# Designing a minibinder against a haloacid dehalogenase

A tryptophan, grouped with other aromatic and aliphatic side chains, marks one end of this site on a haloacid dehalogenase from the Terrabacteria group. Loops rich in charged residues form much of the rest.

Target sequence: MPGLSYARPEGAALIPDTINTILLDAGDTLIAYRRPLRILLQDFFIEQNEIVRRDQIAEGLDAVNSRYRAMMGQVRSVEEERRMWLEVARDLLDILIPRRRDLYVQLGRWFGEGWKLMKVFRDVRPALRQLRLNGYRLAVVSNWEPSLEEVLDHLGLRFHFTTVVTSSVEGIAKPDPRLFEIALERCGVLAAEAVSVGDDVERDVDAAAKAGLLGILLDRFDDHPDYRPRVESLAELVERLPARIPQPRSNV

The starting binder has 67 residues: MPFGHLSLEEMAERHRSKLAAFVARNSDLGARLEFIEGSMRRLRPLISDEAELARYRADFLRIVRRR

Structure prediction before any mutation:
Amino acid sequence: MPGLSYARPEGAALIPDTINTILLDAGDTLIAYRRPLRILLQDFFIEQNEIVRRDQIAEGLDAVNSRYRAMMGQVRSVEEERRMWLEVARDLLDILIPRRRDLYVQLGRWFGEGWKLMKVFRDVRPALRQLRLNGYRLAVVSNWEPSLEEVLDHLGLRFHFTTVVTSSVEGIAKPDPRLFEIALERCGVLAAEAVSVGDDVERDVDAAAKAGLLGILLDRFDDHPDYRPRVESLAELVERLPARIPQPRSNV
Amino acid sequence: MPFGHLSLEEMAERHRSKLAAFVARNSDLGARLEFIEGSMRRLRPLISDEAELARYRADFLRIVRRR
């Protein structure tokens, strides 16, 4: 009987009461570009007195994407990431405005200061605050460059999380379940005590299940209306994860 | 961050496209209006300004009413 909670609707009791830890994706879950990247780049060029069309910028980004992803798979530190951004900047300038290759340091820095390009979803700050007040431990598990922790810090989110696990630092990317196993170890919790929350079925839900975690789909677009368990926002996630009754932990 | 991720603005436009597709497949006004309310609920985390939300709602209602 789900009636251990007298006030909850029947559908709201989908999450086991053994859960004490929430692993969150970053991209499209906590943060997103504040405007299309092609528009942000156009603004950068305008500040340098250059006019580059948005369709040209989009094509340039597409053209460098394959090499960027290969480099991201090789970088393990913020220092290596800074060098990667200089190479990405050079590649992009060679395509878009080769007479202005002189801008590669400025553009590389611009990419490396990702917190200036991002915005936090409106539901994130209230949700993270309330989940912590409800007694849940939070962590980030993301396919991201090593600088994600720095990005979250500048956006005022880092302090919510016990750990921030990134694919680049670990050399392991979602959907490989080992990335979740690393996050569990750093949180000091069992897979049965944790949920994974993210917007991608394969990377955030199915991969977490292979590591023994419950996966919850964050379906902001209603692309998967029949998927369970599923929430449409982080505000709904908070509703599904009410205040924990403090329980003694097993001595490990 | 991967270059292919959507911005908040692009995410909001995706909701408009889904409404247009739903309207193309469904002529029932009640169902269409319910779809709008669901879309507005999902848009709220993406939009920081109440005036902007109102403009999206008005635009969505225009899409529904033209059919």

All structures and binding outcomes here are computed, and none is measured. Each step edits the binder and compares the result with the parent, the best design so far.

## Step 1: E10D

The binder's Glu10, in helix 1, rests on target Pro36 and forms a salt bridge with target Arg38. Shortening it to aspartate makes no predicted difference, and the parent stays. Asp10 only grazes those residues, which suggests that the salt bridge is dispensable.

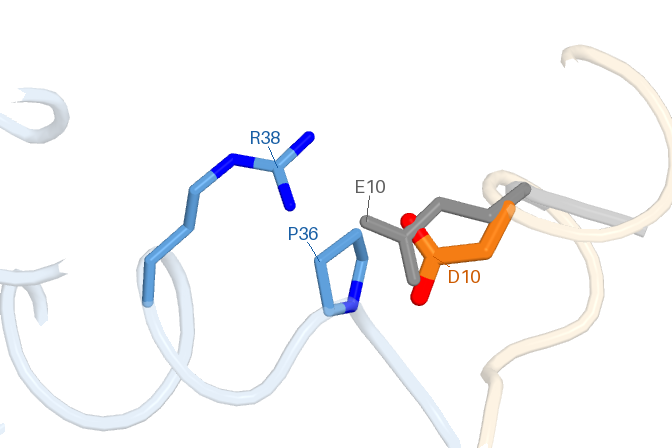
E10D beside target Pro36 and Arg38, with the old side chain gray, the new one orange and target residues blue. Here and below, any dashes link polar atoms that lie close in one sampled model; the discussion ignores those that don't recur across predictions.

## Step 2: R14L

Arg14, also in helix 1, lies against the target's Phe221 and pairs with its Asp223. The leucine variant underperforms in silico and is dropped. It yields no reliable bound structure to inspect. Leucine could offer a greasy surface to the ring, but probably lacks the reach and charge to serve both partners.

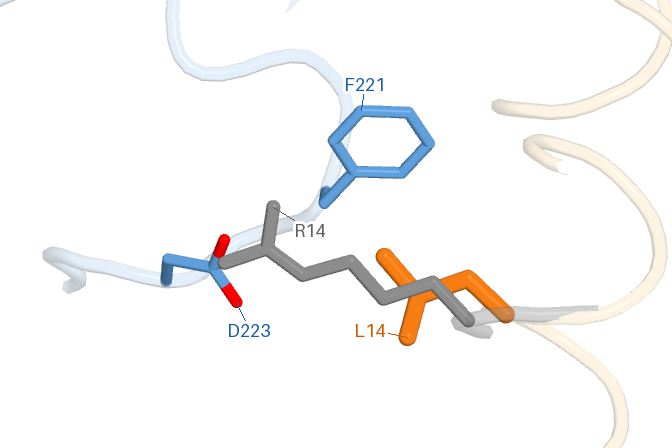
R14L with target Phe221 and Asp223.

## Step 3: S7P

Ser7, just before helix 1, nestles against target Tyr33, Arg35 and Pro36. Proline brings a large predicted loss and is discarded. The binder can no longer be placed with confidence. Proline adds bulk and restricts the backbone, and either could disturb this closely fitted loop.

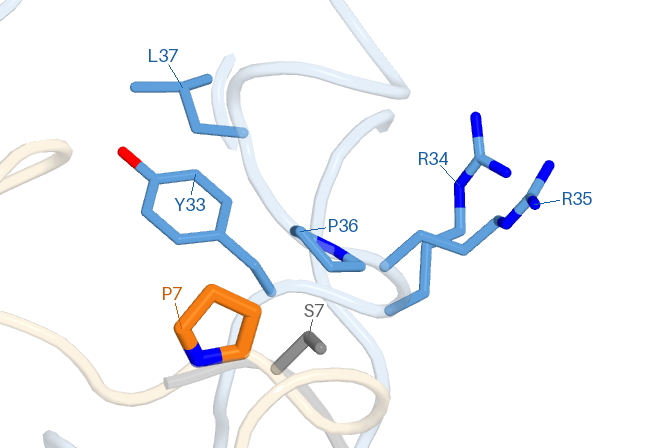
S7P with target Tyr33, Arg34, Arg35, Pro36 and Leu37.

## Step 4: F3A

Phe3, in the binder's N-terminal loop, contacts target Leu37, Leu61, Asn65, Tyr68, Trp85 and Phe111. Trimmed to alanine, it ranks about level with the parent, which is retained. Ala3 merely brushes target Arg69, while binder Pro2 now meets target Tyr68. Loop rearrangement may compensate for the missing ring.

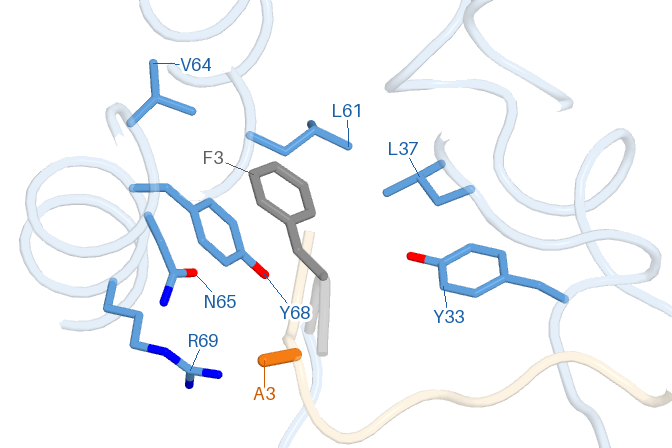
F3A among target Tyr33, Leu37, Leu61, Val64, Asn65, Tyr68 and Arg69.

## Step 5: S7N

This edit puts asparagine in place of Ser7, which touches target Tyr33, Arg35 and Pro36. The variant is expected to be a much weaker binder and is rejected. Again, no dependable pose emerges. Since both a polar amide and a proline ring fare badly, the position probably needs serine's small size or its particular hydroxyl geometry.

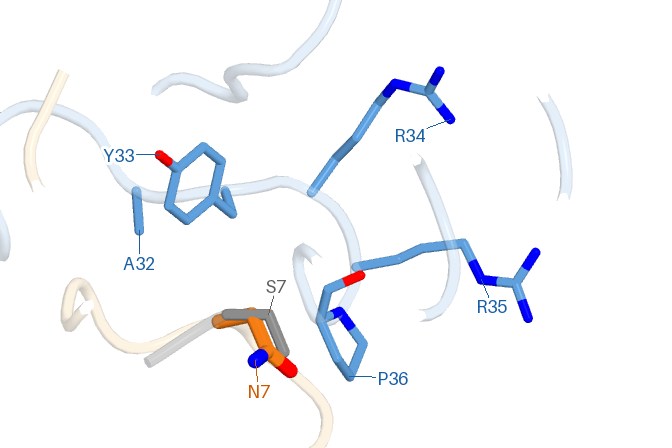
S7N with target Ala32, Tyr33, Arg34, Arg35 and Pro36.

## Step 6: S48N

Ser48, in the loop after helix 2, makes only glancing contact with target Lys119. Asparagine is computed to be neutral, so serine remains. Asn48 leans on target Arg122, but this peripheral contact apparently adds little.

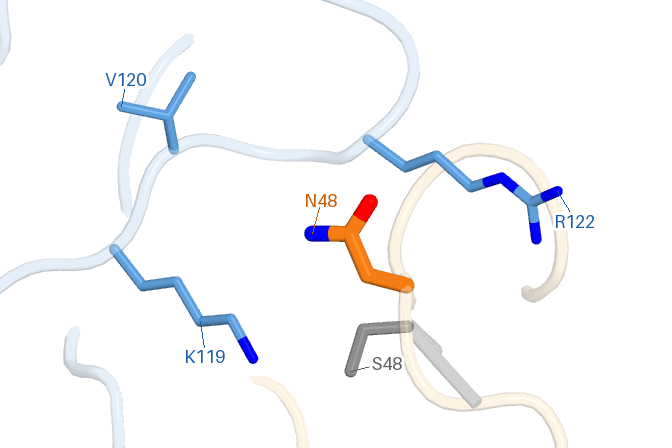
S48N near target Lys119, Val120 and Arg122.

## Step 7: L46I

Leu46, at the end of helix 2, sits against target Phe121. Its isomer isoleucine outperforms it in silico, and this design becomes the parent. Ile46 touches target Arg220 as well as Phe121, and binder Leu6 gains backbone hydrogen bonds to target Asp28 and Tyr33. Those bonds also appear in the neutral steps, however, so the gain may reflect a subtle overall settling more than any particular contact.

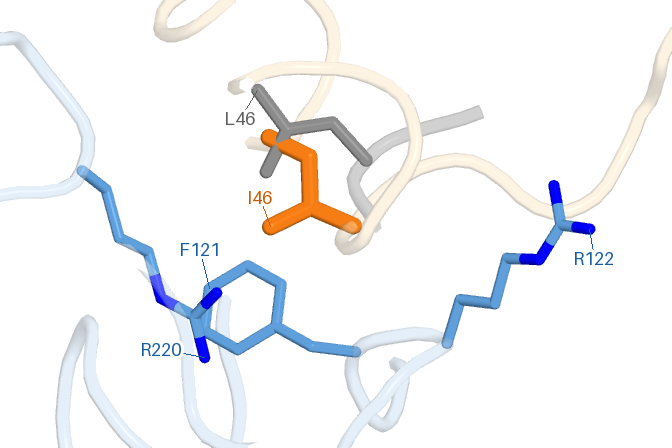
L46I with target Phe121, Arg122 and Arg220.

## Step 8: I36F

The binder's Ile36, in helix 2, has no lasting contact with the target. Phenylalanine gives a predicted gain and is carried forward. Phe36 stays clear of the target too, but binder Glu9, Met11 and Arg44 pick up contacts with target Arg35, Asp28 and Arg122, respectively. The effect is presumably indirect, perhaps through the packing of the binder's own helices.

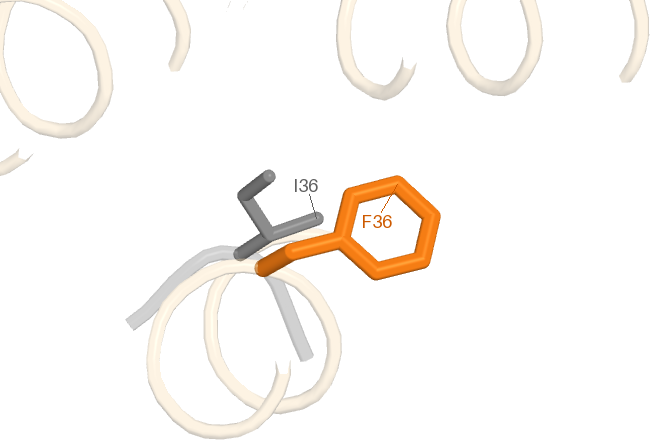
I36F, with no target residue near enough to be drawn.

## Step 9: P45A

Pro45, late in helix 2, makes backbone hydrogen bonds with target Arg122 and Asp123 and presses against Asp123 and Ser233. The alanine variant ranks better and becomes the parent. Ala45 keeps only the interactions with Asp123, so added contact cannot explain the result. Alanine restores a backbone NH and suits a helix, which may let this turn sit with less strain.

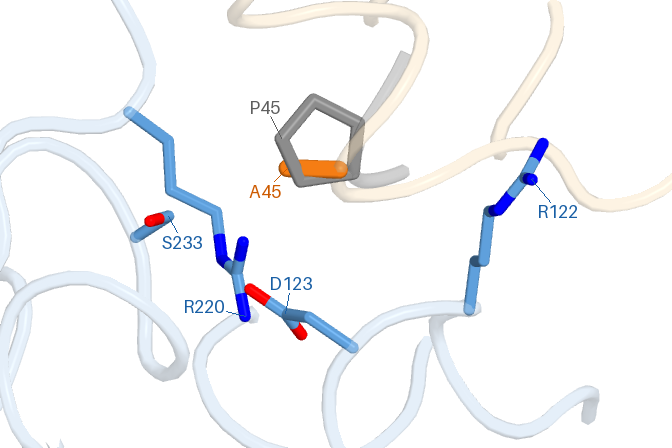
P45A with target Arg122, Asp123, Arg220 and Ser233.

## Step 10: R42D

Arg42, in helix 2, forms salt bridges with target Asp222 and Glu232, although target Arg230 is also close. Reversing the charge is computed to be strongly unfavorable, and arginine stays. Asp42 faces the like charge of Glu232. Binder Arg41 also loses its bridge to Glu232, and binder His15 its hydrogen bond to the backbone of target Arg220. Repulsion at this acidic patch probably loosens the surrounding interface.

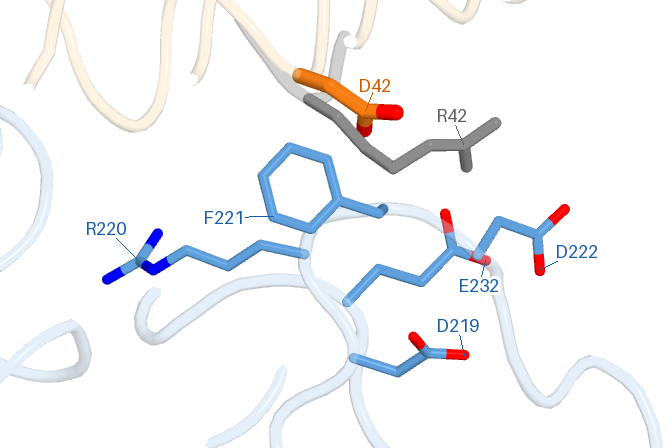
R42D with target Asp219, Arg220, Phe221, Asp222 and Glu232.

## Step 11: L53I

Leu53, in helix 3, scarcely reaches target Arg122. Isoleucine brings neither a predicted gain nor a loss and is not adopted. Ile53 has no persistent target contact, consistent with a position that contributes little to the interface.

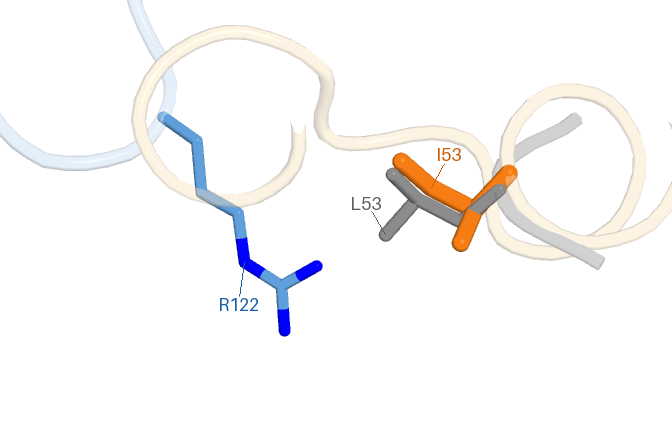
L53I near target Arg122.

## Step 12: F3I

In the current parent, Phe3 lies among target Leu37, Leu61, Val64, Tyr68, Trp85 and Phe111. Isoleucine performs comparably in silico, leaving the parent in place. Ile3 still touches Leu37, Leu61 and Tyr68, and its backbone hydrogen-bonds to target Tyr68 and Arg69. Together with F3A, this suggests that the pocket does not require an aromatic ring.

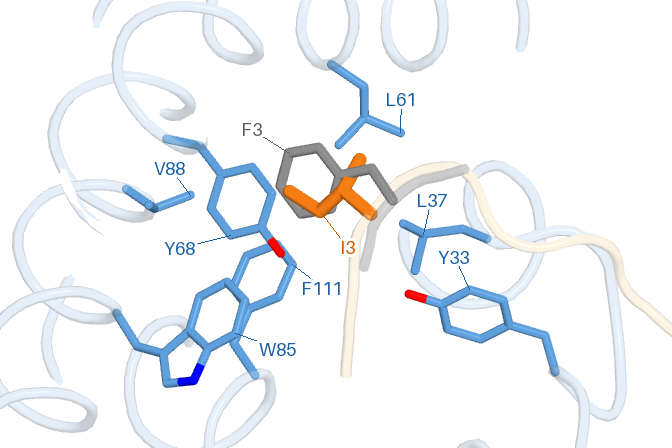
F3I among target Tyr33, Leu37, Leu61, Tyr68, Trp85, Val88 and Phe111.

## Step 13: I46L

Ile46 now contacts target Phe121 and Arg220 and shares a backbone hydrogen bond with target Arg122. Restoring leucine leaves the ranking essentially unchanged, so isoleucine is kept. Leu46 makes the same contacts. Isoleucine's earlier advantage therefore seems to depend on context, and with Phe36 and Ala45 present either isomer serves.

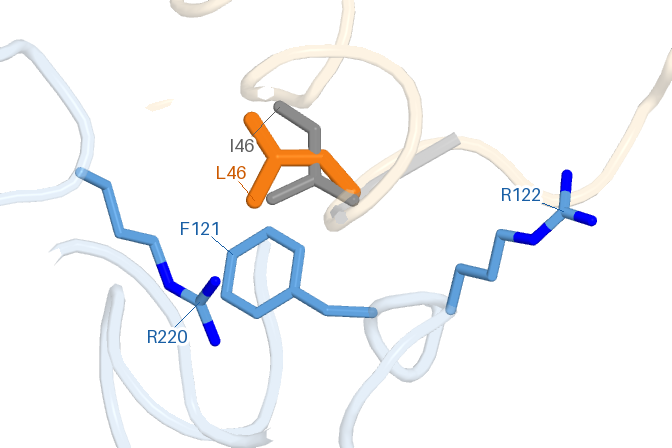
I46L with target Phe121, Arg122 and Arg220.

## Step 14: S39A

Ser39, in helix 2, does not engage the target in any sustained way. With alanine, expected binding is much the same, and the parent stands. Ala39 also stays off the interface, and its greater helix preference brings no evident benefit.

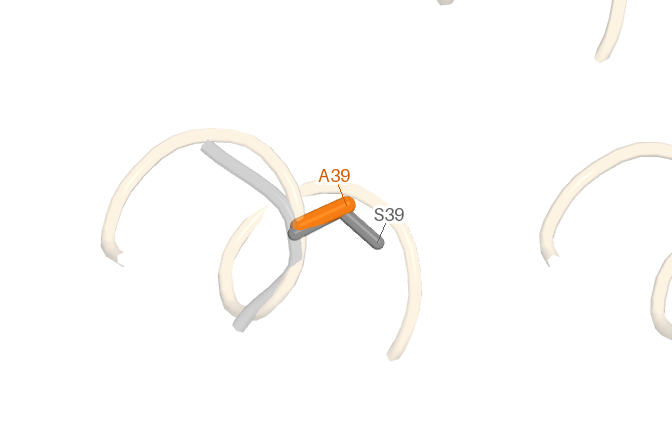
S39A, with no target residue within drawing range.

## Step 15: R44K

Arg44, in helix 2, lies against target Arg122 despite their shared charge. The lysine variant ranks alongside the parent and does not replace it. Lys44 preserves both the contact and the positive charge, so any repulsion probably persists.

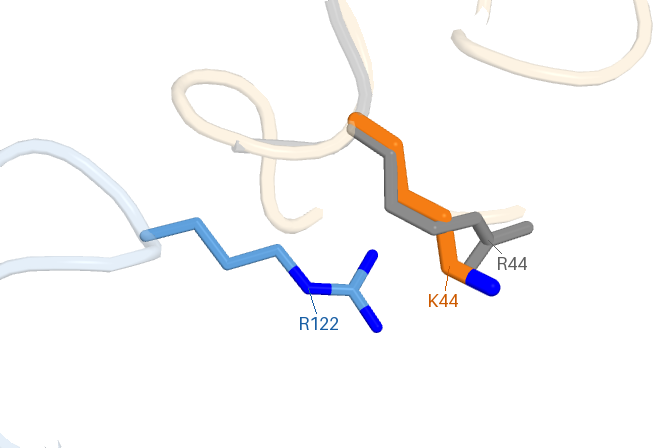
R44K beside target Arg122.

## Step 16: P2R

Pro2 rests on target Trp144, and its backbone hydrogen-bonds to target Tyr33. Arginine is computed to make no real difference, and proline is retained. Arg2 keeps those interactions and adds others with the target: packing on Trp85, hydrogen bonds to Tyr68 and the Phe111 backbone, and a salt bridge with Glu145. The cost of ordering and partly burying a long, charged side chain may cancel their benefit.

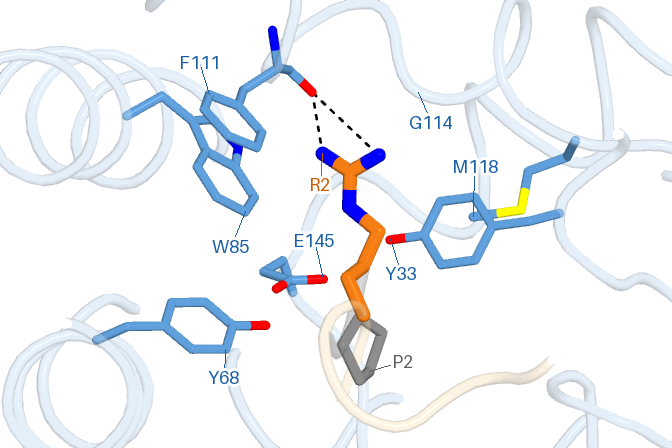
P2R with target Tyr33, Tyr68, Trp85, Phe111, Gly114, Met118 and Glu145.

## The final design: I36F/P45A/L46I

The best design carries these helix 2 edits, ranks far better than the start and has a confidently predicted interface.

Final sequence: MPFGHLSLEEMAERHRSKLAAFVARNSDLGARLEFFEGSMRRLRAIISDEAELARYRADFLRIVRRR

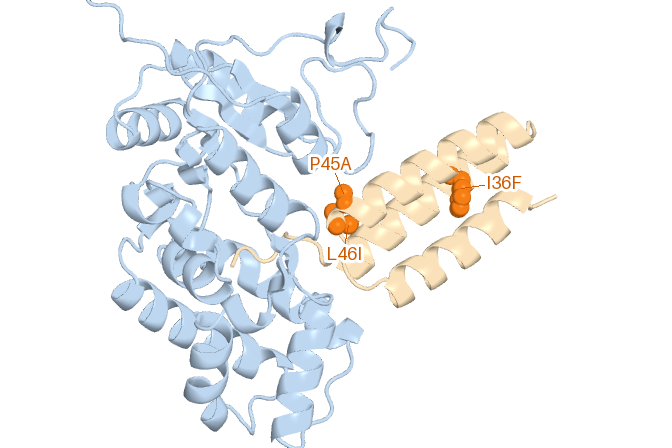
The final complex, with the target pale blue, the binder pale orange and the side chains that differ from the start as orange spheres.

## What this target wants from a binder

The predictions favor positive charge facing the target's acidic loops. Binder Arg42 pairs with target Asp222 and Glu232, and binder Arg14 spans target Phe221 and Asp223. Acid at position 42 and leucine at position 14 are best avoided.

They also favor serine at binder position 7, where flanking Leu6 and Leu8 make backbone hydrogen bonds with target Tyr33. Both proline and asparagine carry large predicted penalties there.

In helix 2, the models prefer alanine to proline at position 45, accept either isoleucine or leucine at 46 against target Phe121, and favor phenylalanine at 36, away from the interface. Binder positions 2, 3, 10, 39, 44, 48 and 53 tolerate the edits tried. Even the well-surrounded Phe3 is replaceable in silico, so extensive contact alone is a poor guide to which side chains matter.